A glutamate on a loop of the target sits in the middle of this binding site, with a tyrosine-bearing loop to one side and leucine-rich helices to the other. The target is the DNA repair protein RecO from Erysipelothrix, possibly just one domain of it, and the binder is a nanobody. Every structure and outcome here is computed rather than measured, so real binding may differ.

Target sequence: MNNSDEGFVISTTPYREHDCMVHFLGKEYGLIRFVLPGYYKPKSKQGSLGLEFSQVRYRFNFQENRLNRILNGELIEGYLHQRTDLEWLMMMSLASEITVRTYDPSAHFYFYDHIALLFSSNNLMKAMIEFIVGIIKHQGFTPDISGCVVCGSQHINTFSIERGGYLCTMHSPAYVKDSKELLLAMKGLFIGAEIDAFLETIELTPVLERLVKYLEYHGDYRFNSWKLISGM

Starting nanobody: EVQLVESGGGLVQPGGSLRLSCAASGFTFIIYTMAWFRQAPGKEREFVAESKLFGITNYGASVVGRFTMSRDDSKNTVYLQMNSLRAEDTAVYYCAAALAGAGPDGFQYWGQGTLVTVSS

Here is the predicted structure of the unmutated complex.
Amino acid sequence: MNNSDEGFVISTTPYREHDCMVHFLGKEYGLIRFVLPGYYKPKSKQGSLGLEFSQVRYRFNFQENRLNRILNGELIEGYLHQRTDLEWLMMMSLASEITVRTYDPSAHFYFYDHIALLFSSNNLMKAMIEFIVGIIKHQGFTPDISGCVVCGSQHINTFSIERGGYLCTMHSPAYVKDSKELLLAMKGLFIGAEIDAFLETIELTPVLERLVKYLEYHGDYRFNSWKLISGM
Amino acid sequence: EVQLVESGGGLVQPGGSLRLSCAASGFTFIIYTMAWFRQAPGKEREFVAESKLFGITNYGASVVGRFTMSRDDSKNTVYLQMNSLRAEDTAVYYCAAALAGAGPDGFQYWGQGTLVTVSS
């Protein structure tokens, strides 16, 4: 059997004395774990194949329901310039964790295409926001942005994570008010409007934070990478 | 320009504990994966522990549960707390640095090493 796939190295962890376990997002085979033999050995020919957040081609003998081993491969793109940028590293760590936790084979090309975009993007925050929005929709947690979720009022004060949508002043918690920019971003993102130009005019950190917390709450996730990023 | 300086090695009895330190300078510490490797006489260098971006840590199978790596970004220093030491832990321990996400051959900076001897 002679299997080959190209894709992205999402994460690596030590395995046994000299090996590592690789989470790989393959174009053809999807999200799959491999043993990379001899990764930690001196002068290993396998060392470049375990570079986290890289694009590789792997060759292997695929066995369903078994732990597969990488036979050989090539590094396609290492993103070496990007690795000197803390924001890039932060976003890759977050995207990788979200991918592992939320991956659904029925949405494989959504994950593959967004990871490919993220790894090479010039606007990491926007790319990450778009990635998370689609995951929220796919999992069935699309927020209600048509009006206040309690009463239908069009006089919107907050975007509520717990309530899954907008709240008016009367139904908002005391002392809570969201910016108009955040509220407009949430509406535009979830109705599928073309808002790229608007997103370029606002601070995206509050938008990303709200989306990550929304996904965590409704999907019952806890993203360790986000905890570390937000504590910075 | 880049320097990694290990300290804290010494002689210790089996079952004992020892804490190693590695002070780093000459690079943007937070974006580097920091790691400990060790080499016993006559053996190949062995992975011990690594601290990836944001303090995410991984351990070699022979030390998991006994060793704890930590990282102080404000002091550009990593530590290796070694508990329940065994004779087979006797080695020269090396601190190493690689730009985040680089593979093991990408550990381009290495310290001089500090000797740990576990002997009754």
């Amino acid at each position: 059997m002679n299997n080959s796939d190209e894709g992205f190295v999402i994460s690596t962890t030590p395995y046994r004395e000299h090996d590592c376990m690789v989470h790989f997002l393959g174009k053809e085979y999807g999200l799959i774990r491999f043993v990379l033999p001899g990764y930690y050995k001196p002068k290993s020919k396998q060392g470049s194949l375990g570079l986290e957040f890289s694009q590789v081609r792997y060759r292997f003998n695929f066995q369903e329901n078994r732990l597969n081993r990488i036979l050989n491969g090539e590094l396609i793109e290492g993103y070496l310039h990007q690795r000197t940028d803390l924001e890039w590293l932060m976003m890759m760590s977050l995207a990788s964790e979200i991918t592992v936790r939320t991956y659904d084979p029925s949405a494989h090309f959504y994950f593959y295409d967004h990871i490919a975009l993220l790894f090479s993007s010039n606007n990491l925050m926007k790319a990450m926001i778009e990635f998370i929005v689609g995951i929220i929709k796919h999992q069935g947690f699309t927020p209600d942005i048509s009006g206040c979720v309690v009463c239908g009022s069009q006089h919107i004060n907050t975007f509520s994570i717990e309530r899954g949508g907008y709240l008016c002043t009367m139904h908002s918690p005391a002392y809570v008010k969201d910016s108009k920019e955040l509220l407009l971003a949430m509406k535009g993102l979830f109705i599928g409007a073309e808002i790229d130009a608007f997103l370029e005019t606002i601070e995206l950190t509050p938008v990303l934070e709200r989306l990550v917390k929304y996904l965590e709450y409704h999907g019952d996730y806890r993203f360790n990478s986000w905890k570390l990023i937000s504590g910075m | 320009e880049v320097q990694l300086v290990e300290s804290g090695g010494g002689l210790v009895q089996p079952g004992g504990s020892l804490r190693l330190s590695c002070a780093a300078s000459g690079f943007t510490f937070i974006i580097y994966t920091m790691a400990w490797f060790r080499q016993a006489p006559g053996k190949e260098r062995e992975f011990v522990a690594e601290s990836k971006l944001f303090g995410i840590t991984n351990y070699g199978a022979s030390v998991v549960g006994r060793f704890t790596m930590s990282r102080d970004d404000s002091k550009n220093t990593v530590y290796l707390q070694m508990n329940s030491l065994r004779a087979e832990d006797t080695a020269v321990y090396y601190c190493a640095a690689a730009l985040a996400g680089a593979g093991p051959d990408g550990f381009q900076y290495w310290g001089q090493g500090t000797l740990v001897t576990v002997s009754s």

Numbering is sequential along each chain. That glutamate is the target's Glu52, and it starts out in a salt bridge with the nanobody's Lys52. The binder's CDR1 and CDR2 lean on the helices, while CDR3 reaches from the target's Arg83 across to Tyr39. We compare each mutant with the parent, the best design so far.

## Positions 31, 100 and 102

We begin with valine in place of Ile31 in CDR1, plus tyrosine in place of Ala100 and tryptophan in place of Ala102 in CDR3. The mutant comes out ahead in the prediction and becomes the parent.

Val31 keeps isoleucine's contacts with the target's Thr84, Leu86 and Leu89. Tyr100 adds a hydrogen bond to Glu52 and touches Phe53. Where Ala102 only grazed the surface, tryptophan lies against the target's Gly47, Ser48, Leu51 and Leu80. Burying more surface plausibly helps, but we cannot divide the credit.

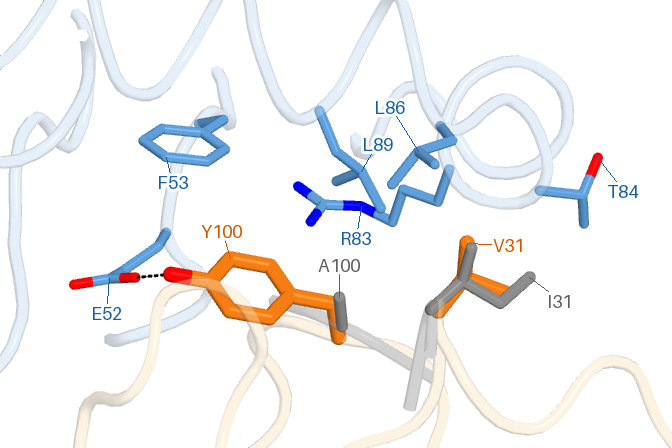
Tyrosine in place of Ala100 and valine in place of Ile31 near the target's Glu52, Arg83 and Leu89, with old side chains gray, new ones orange and target residues blue. Each close-up shows one of several predicted models, with close polar atoms joined by dashes; the text follows the consensus of the predictions, so the two can differ.

## Position 105

Next is glycine in place of Asp105, in CDR3. The prediction is about level, so the parent stays. Aspartate touched the target's Ser44 and hydrogen-bonded to the Gly47 backbone, whereas glycine only brushes Tyr39 and Ser44. That bond seems dispensable here.

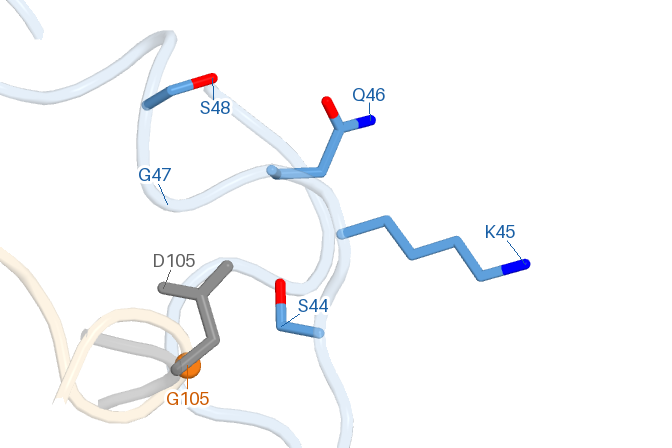
Glycine in place of Asp105, beside the target's Ser44 and Gly47.

## Position 52

With histidine in place of Lys52, in CDR2, the nanobody is predicted to bind more weakly, and we keep lysine. The salt bridge to the target's Glu52 disappears, and histidine finds no lasting partner. Shorter and mostly uncharged, it is probably a poor match for that carboxylate.

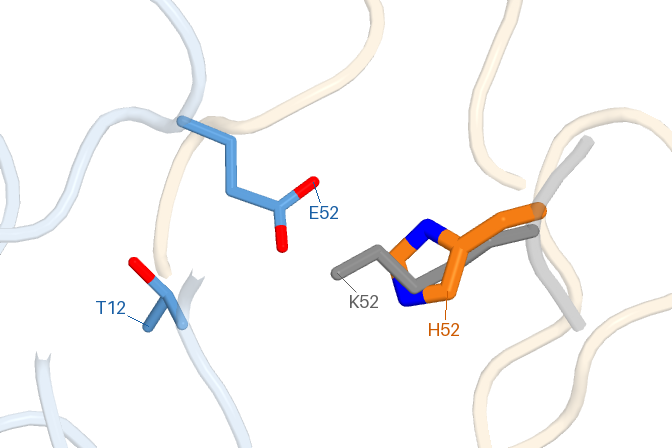
Histidine in place of Lys52, with the target's Thr12 and Glu52.

## Positions 31, 100 and 104

Now take isoleucine in place of Val31, alanine in place of Tyr100 and leucine in place of Pro104. This mutant falls far behind in the prediction and is dropped.

The model cannot place it reliably, so there are no new contacts to read. Ile31 and Ala100 both worked in the starting complex, which casts suspicion on leucine, where proline rested against the target's Tyr39 and Tyr40. That swap is not isolated, though.

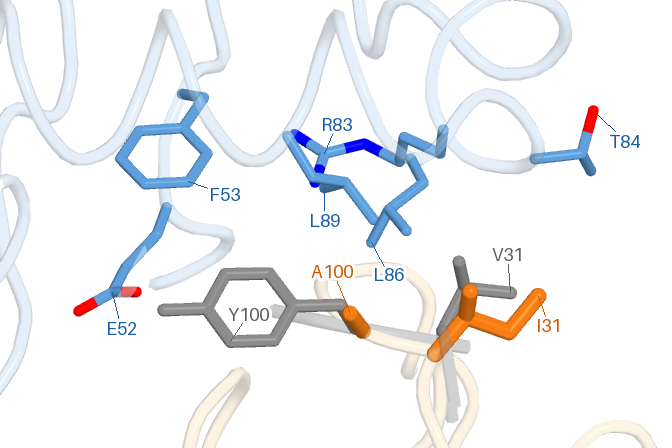
Alanine in place of Tyr100 and isoleucine in place of Val31, near the target's Glu52, Arg83 and Leu89.

## Position 101

Isoleucine in place of Gly101, in CDR3, underperforms in silico, and the parent stands. Glycine sat lightly against the target's Tyr39, Gly50, Leu51, Glu52 and Arg83. Isoleucine presses on Tyr39 and Gly47, the binder shifts, and Tyr100 loses its hold on Glu52. There may be too little room for a branched side chain.

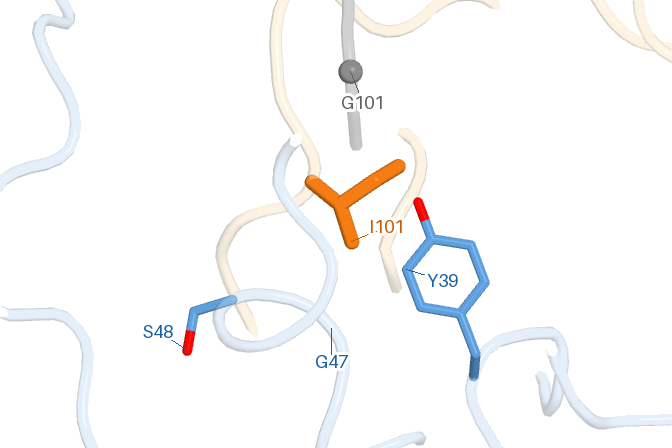
Isoleucine in place of Gly101 near the target's Tyr39, Gly47 and Ser48, with the old binder overlaid on the new pose.

## Positions 31, 100 and 102 again

Here we have isoleucine in place of Val31, leucine in place of Tyr100 and serine in place of Trp102. By the model, this mutant is far less likely to bind, and it is set aside.

No dependable pose emerges. Leucine cannot make tyrosine's hydrogen bond to the target's Glu52, and serine is too small to cover Leu51 and Leu80 as tryptophan did. Either loss could contribute.

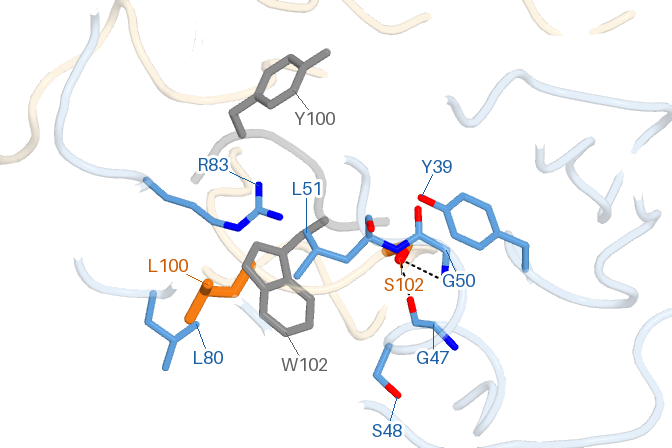
Serine in place of Trp102 and leucine in place of Tyr100, near the target's Leu51, Leu80 and Arg83.

## Back to position 105

Serine in place of Asp105 is predicted to bind more tightly, giving us a new parent. Serine still touches the target's Ser44 but gives up the hydrogen bond to the Gly47 backbone. The contacts do not explain the gain.

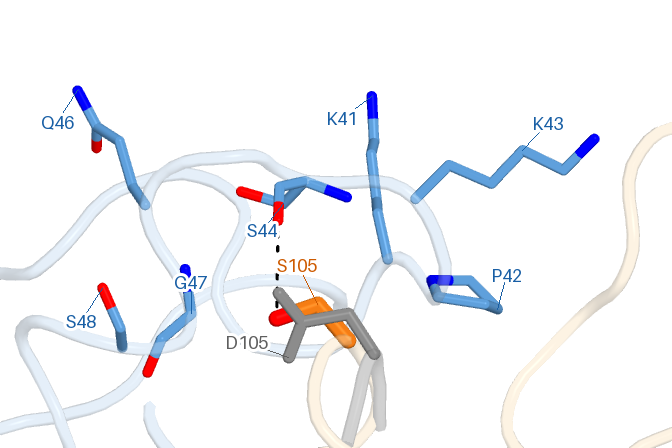
Serine in place of Asp105, beside the target's Ser44 and Gly47.

## Position 54

Leucine in place of Phe54, in CDR2, makes little difference in silico, so phenylalanine stays. The ring lay against the target's Met90, Ser93 and Leu228. Leucine keeps Leu228 and meets Ser225 and Ile229 instead. This largely hydrophobic patch appears to accept either greasy side chain.

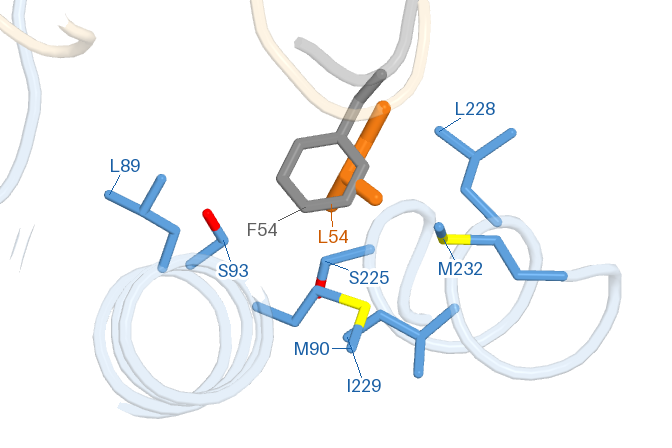
Leucine in place of Phe54, among the target's Met90, Ser93, Leu228 and Ile229.

## Position 100

Alanine in place of Tyr100, now on its own, comes out behind in the prediction and is not kept. The backbone hydrogen bond to the target's Arg83 survives, as does contact with Leu89, but the ring's interactions with Glu52 and Phe53 go. The binder's Lys52 gains hydrogen bonds to Thr12, apparently too little to compensate in this parent.

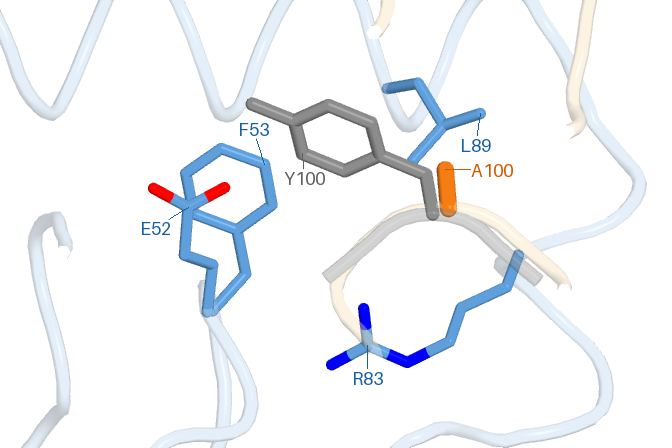
Alanine in place of Tyr100, with the target's Glu52, Phe53, Arg83 and Leu89.

## Positions 31, 53 and 103

This mutant has leucine in place of Val31, phenylalanine in place of Leu53 and aspartate in place of Gly103, one swap per CDR. It underperforms badly in silico, leaving the parent unchanged.

The model finds no trustworthy arrangement. Val31 and Leu53 both leaned on the target's Leu86 and Leu89, and Gly103 made a backbone hydrogen bond to Tyr39. Larger side chains might crowd either spot, but we cannot tell which.

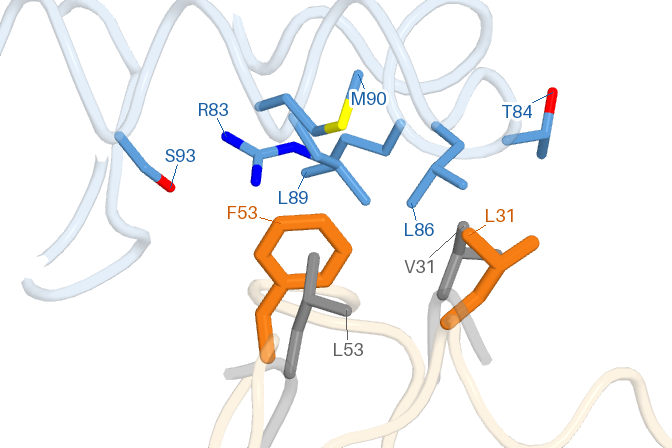
Leucine in place of Val31 and phenylalanine in place of Leu53, near the target's Leu86 and Leu89.

## Positions 59, 100 and 104

Consider methionine in place of Tyr59, alanine in place of Tyr100 and glycine in place of Pro104. Together they outperform the parent in silico, and all three carry forward.

Met59, in CDR2, just reaches the target's Pro14, where tyrosine had no stable contact. Gly104 touches Tyr39 and Tyr40 more lightly than proline did. Ala100 again gives up Glu52, while the binder's Lys52 bonds to Thr12 and its framework Phe47 meets Pro14. Since alanine alone lost ground, the gain presumably needs one or both companions. Perhaps glycine lets CDR3 settle differently.

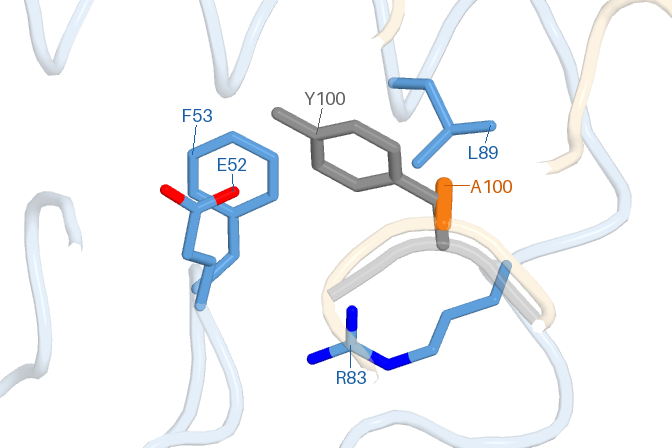
Alanine in place of Tyr100, near the target's Glu52, Phe53, Arg83 and Leu89.

## Position 58

With tyrosine in place of Asn58, in CDR2, predicted binding hardly moves, and we retain asparagine. The ring extends contact from the target's Pro14 to Thr13. Meanwhile the binder's Phe54 trades Leu86 and Leu89 for Ile229, and Lys52 loses a bond to Thr12, so gains and losses may cancel.

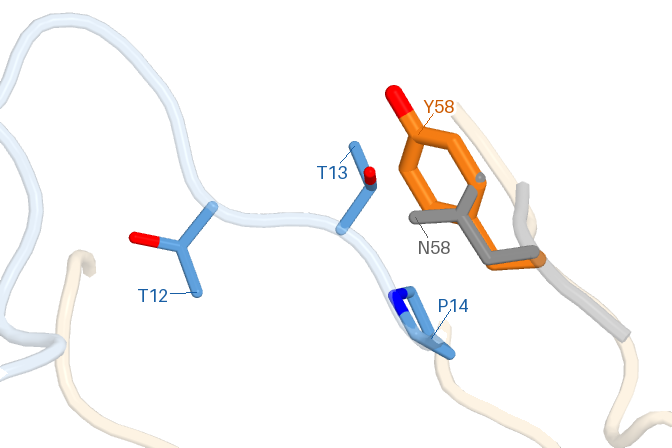
Tyrosine in place of Asn58, beside the target's Thr12, Thr13 and Pro14.

## Positions 52, 99 and 103

Now come serine in place of Lys52, tryptophan in place of Leu99 and phenylalanine in place of Gly103. The model rates this mutant much less likely to bind, and it goes no further.

Its pose is too uncertain to interpret. Serine cannot form lysine's salt bridge with the target's Glu52, and bulky rings arrive where Leu99 touched Arg83 and Gly103 bonded to Tyr39. Lost charge and crowding are both plausible causes.

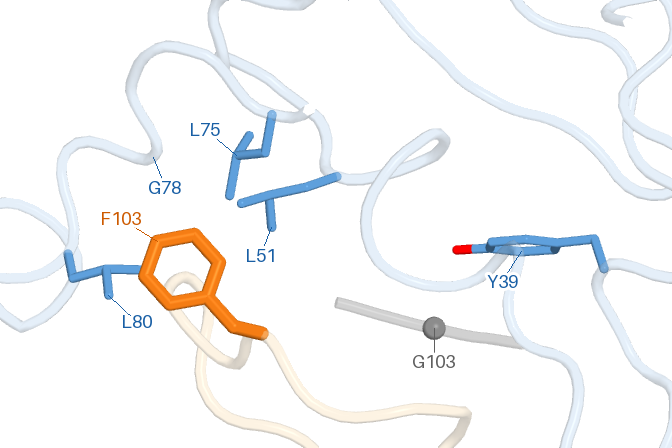
Phenylalanine in place of Gly103 near the target's Tyr39, Leu51 and Leu80, with the mutant overlaid on the parent's pose.

## Position 105 revisited

Aspartate in place of Ser105 comes out ahead in the prediction and is adopted. Serine already bonded to the backbones of the target's Tyr39 and Ser44. Aspartate keeps those links and adds hydrogen bonds to the Lys45 and Gly47 backbones and the Ser44 side chain.

A carboxylate suits a loop offering backbone NH groups. Yet serine was favored earlier, so the preference seems to depend on context, perhaps on the neighboring Gly104.

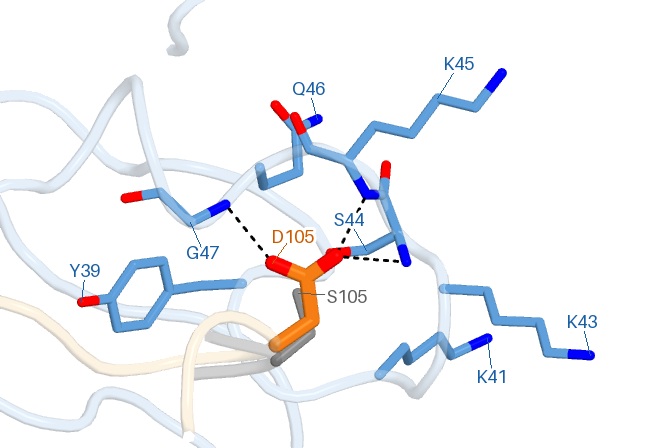
Aspartate in place of Ser105, with the target's Tyr39, Ser44, Lys45 and Gly47.

## What the target wants

That mutant is the best overall, and it is predicted to bind far more tightly than the starting nanobody. It differs from the start at Val31, Met59, Trp102 and Gly104.

Final nanobody: EVQLVESGGGLVQPGGSLRLSCAASGFTFIVYTMAWFRQAPGKEREFVAESKLFGITNMGASVVGRFTMSRDDSKNTVYLQMNSLRAEDTAVYYCAAALAGWGGDGFQYWGQGTLVTVSS

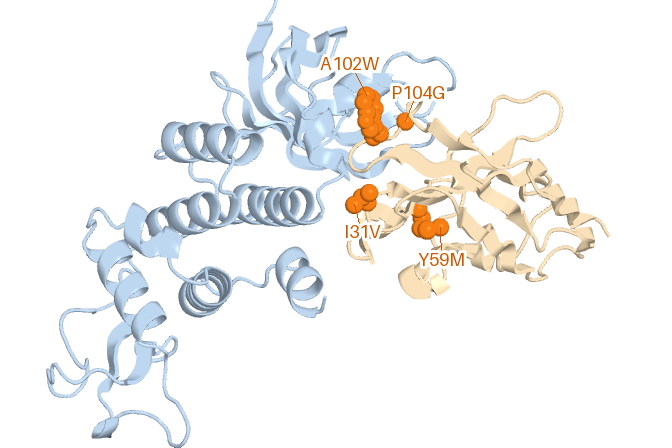
The final complex, with the target pale blue, the binder pale orange and side chains that differ from the start as orange spheres.

The predictions favor lysine at binder position 52, paired with the target's Glu52, and hydrophobic side chains at 31, 53 and 54 against the helical patch around Leu89. The best design also lays Trp102 over the target's Leu51 and Leu80, although that swap is never tested alone, and rests its framework Phe37 and Phe47 on Tyr40.

In CDR3, the model prefers glycine at 101, and the backbones of 100, 101 and 103 bond to the target's Arg83, Glu52 and Tyr39. Positions 100 and 105 depend on their surroundings: tyrosine and serine do better in parents with Pro104, while the best design combines alanine and aspartate with Gly104 and Met59.

The predictions argue against removing the positive charge at 52 or adding bulk at 101. More tentatively, since these swaps come only in combinations, they warn against replacing Gly103, shrinking Trp102 or putting leucine at 104.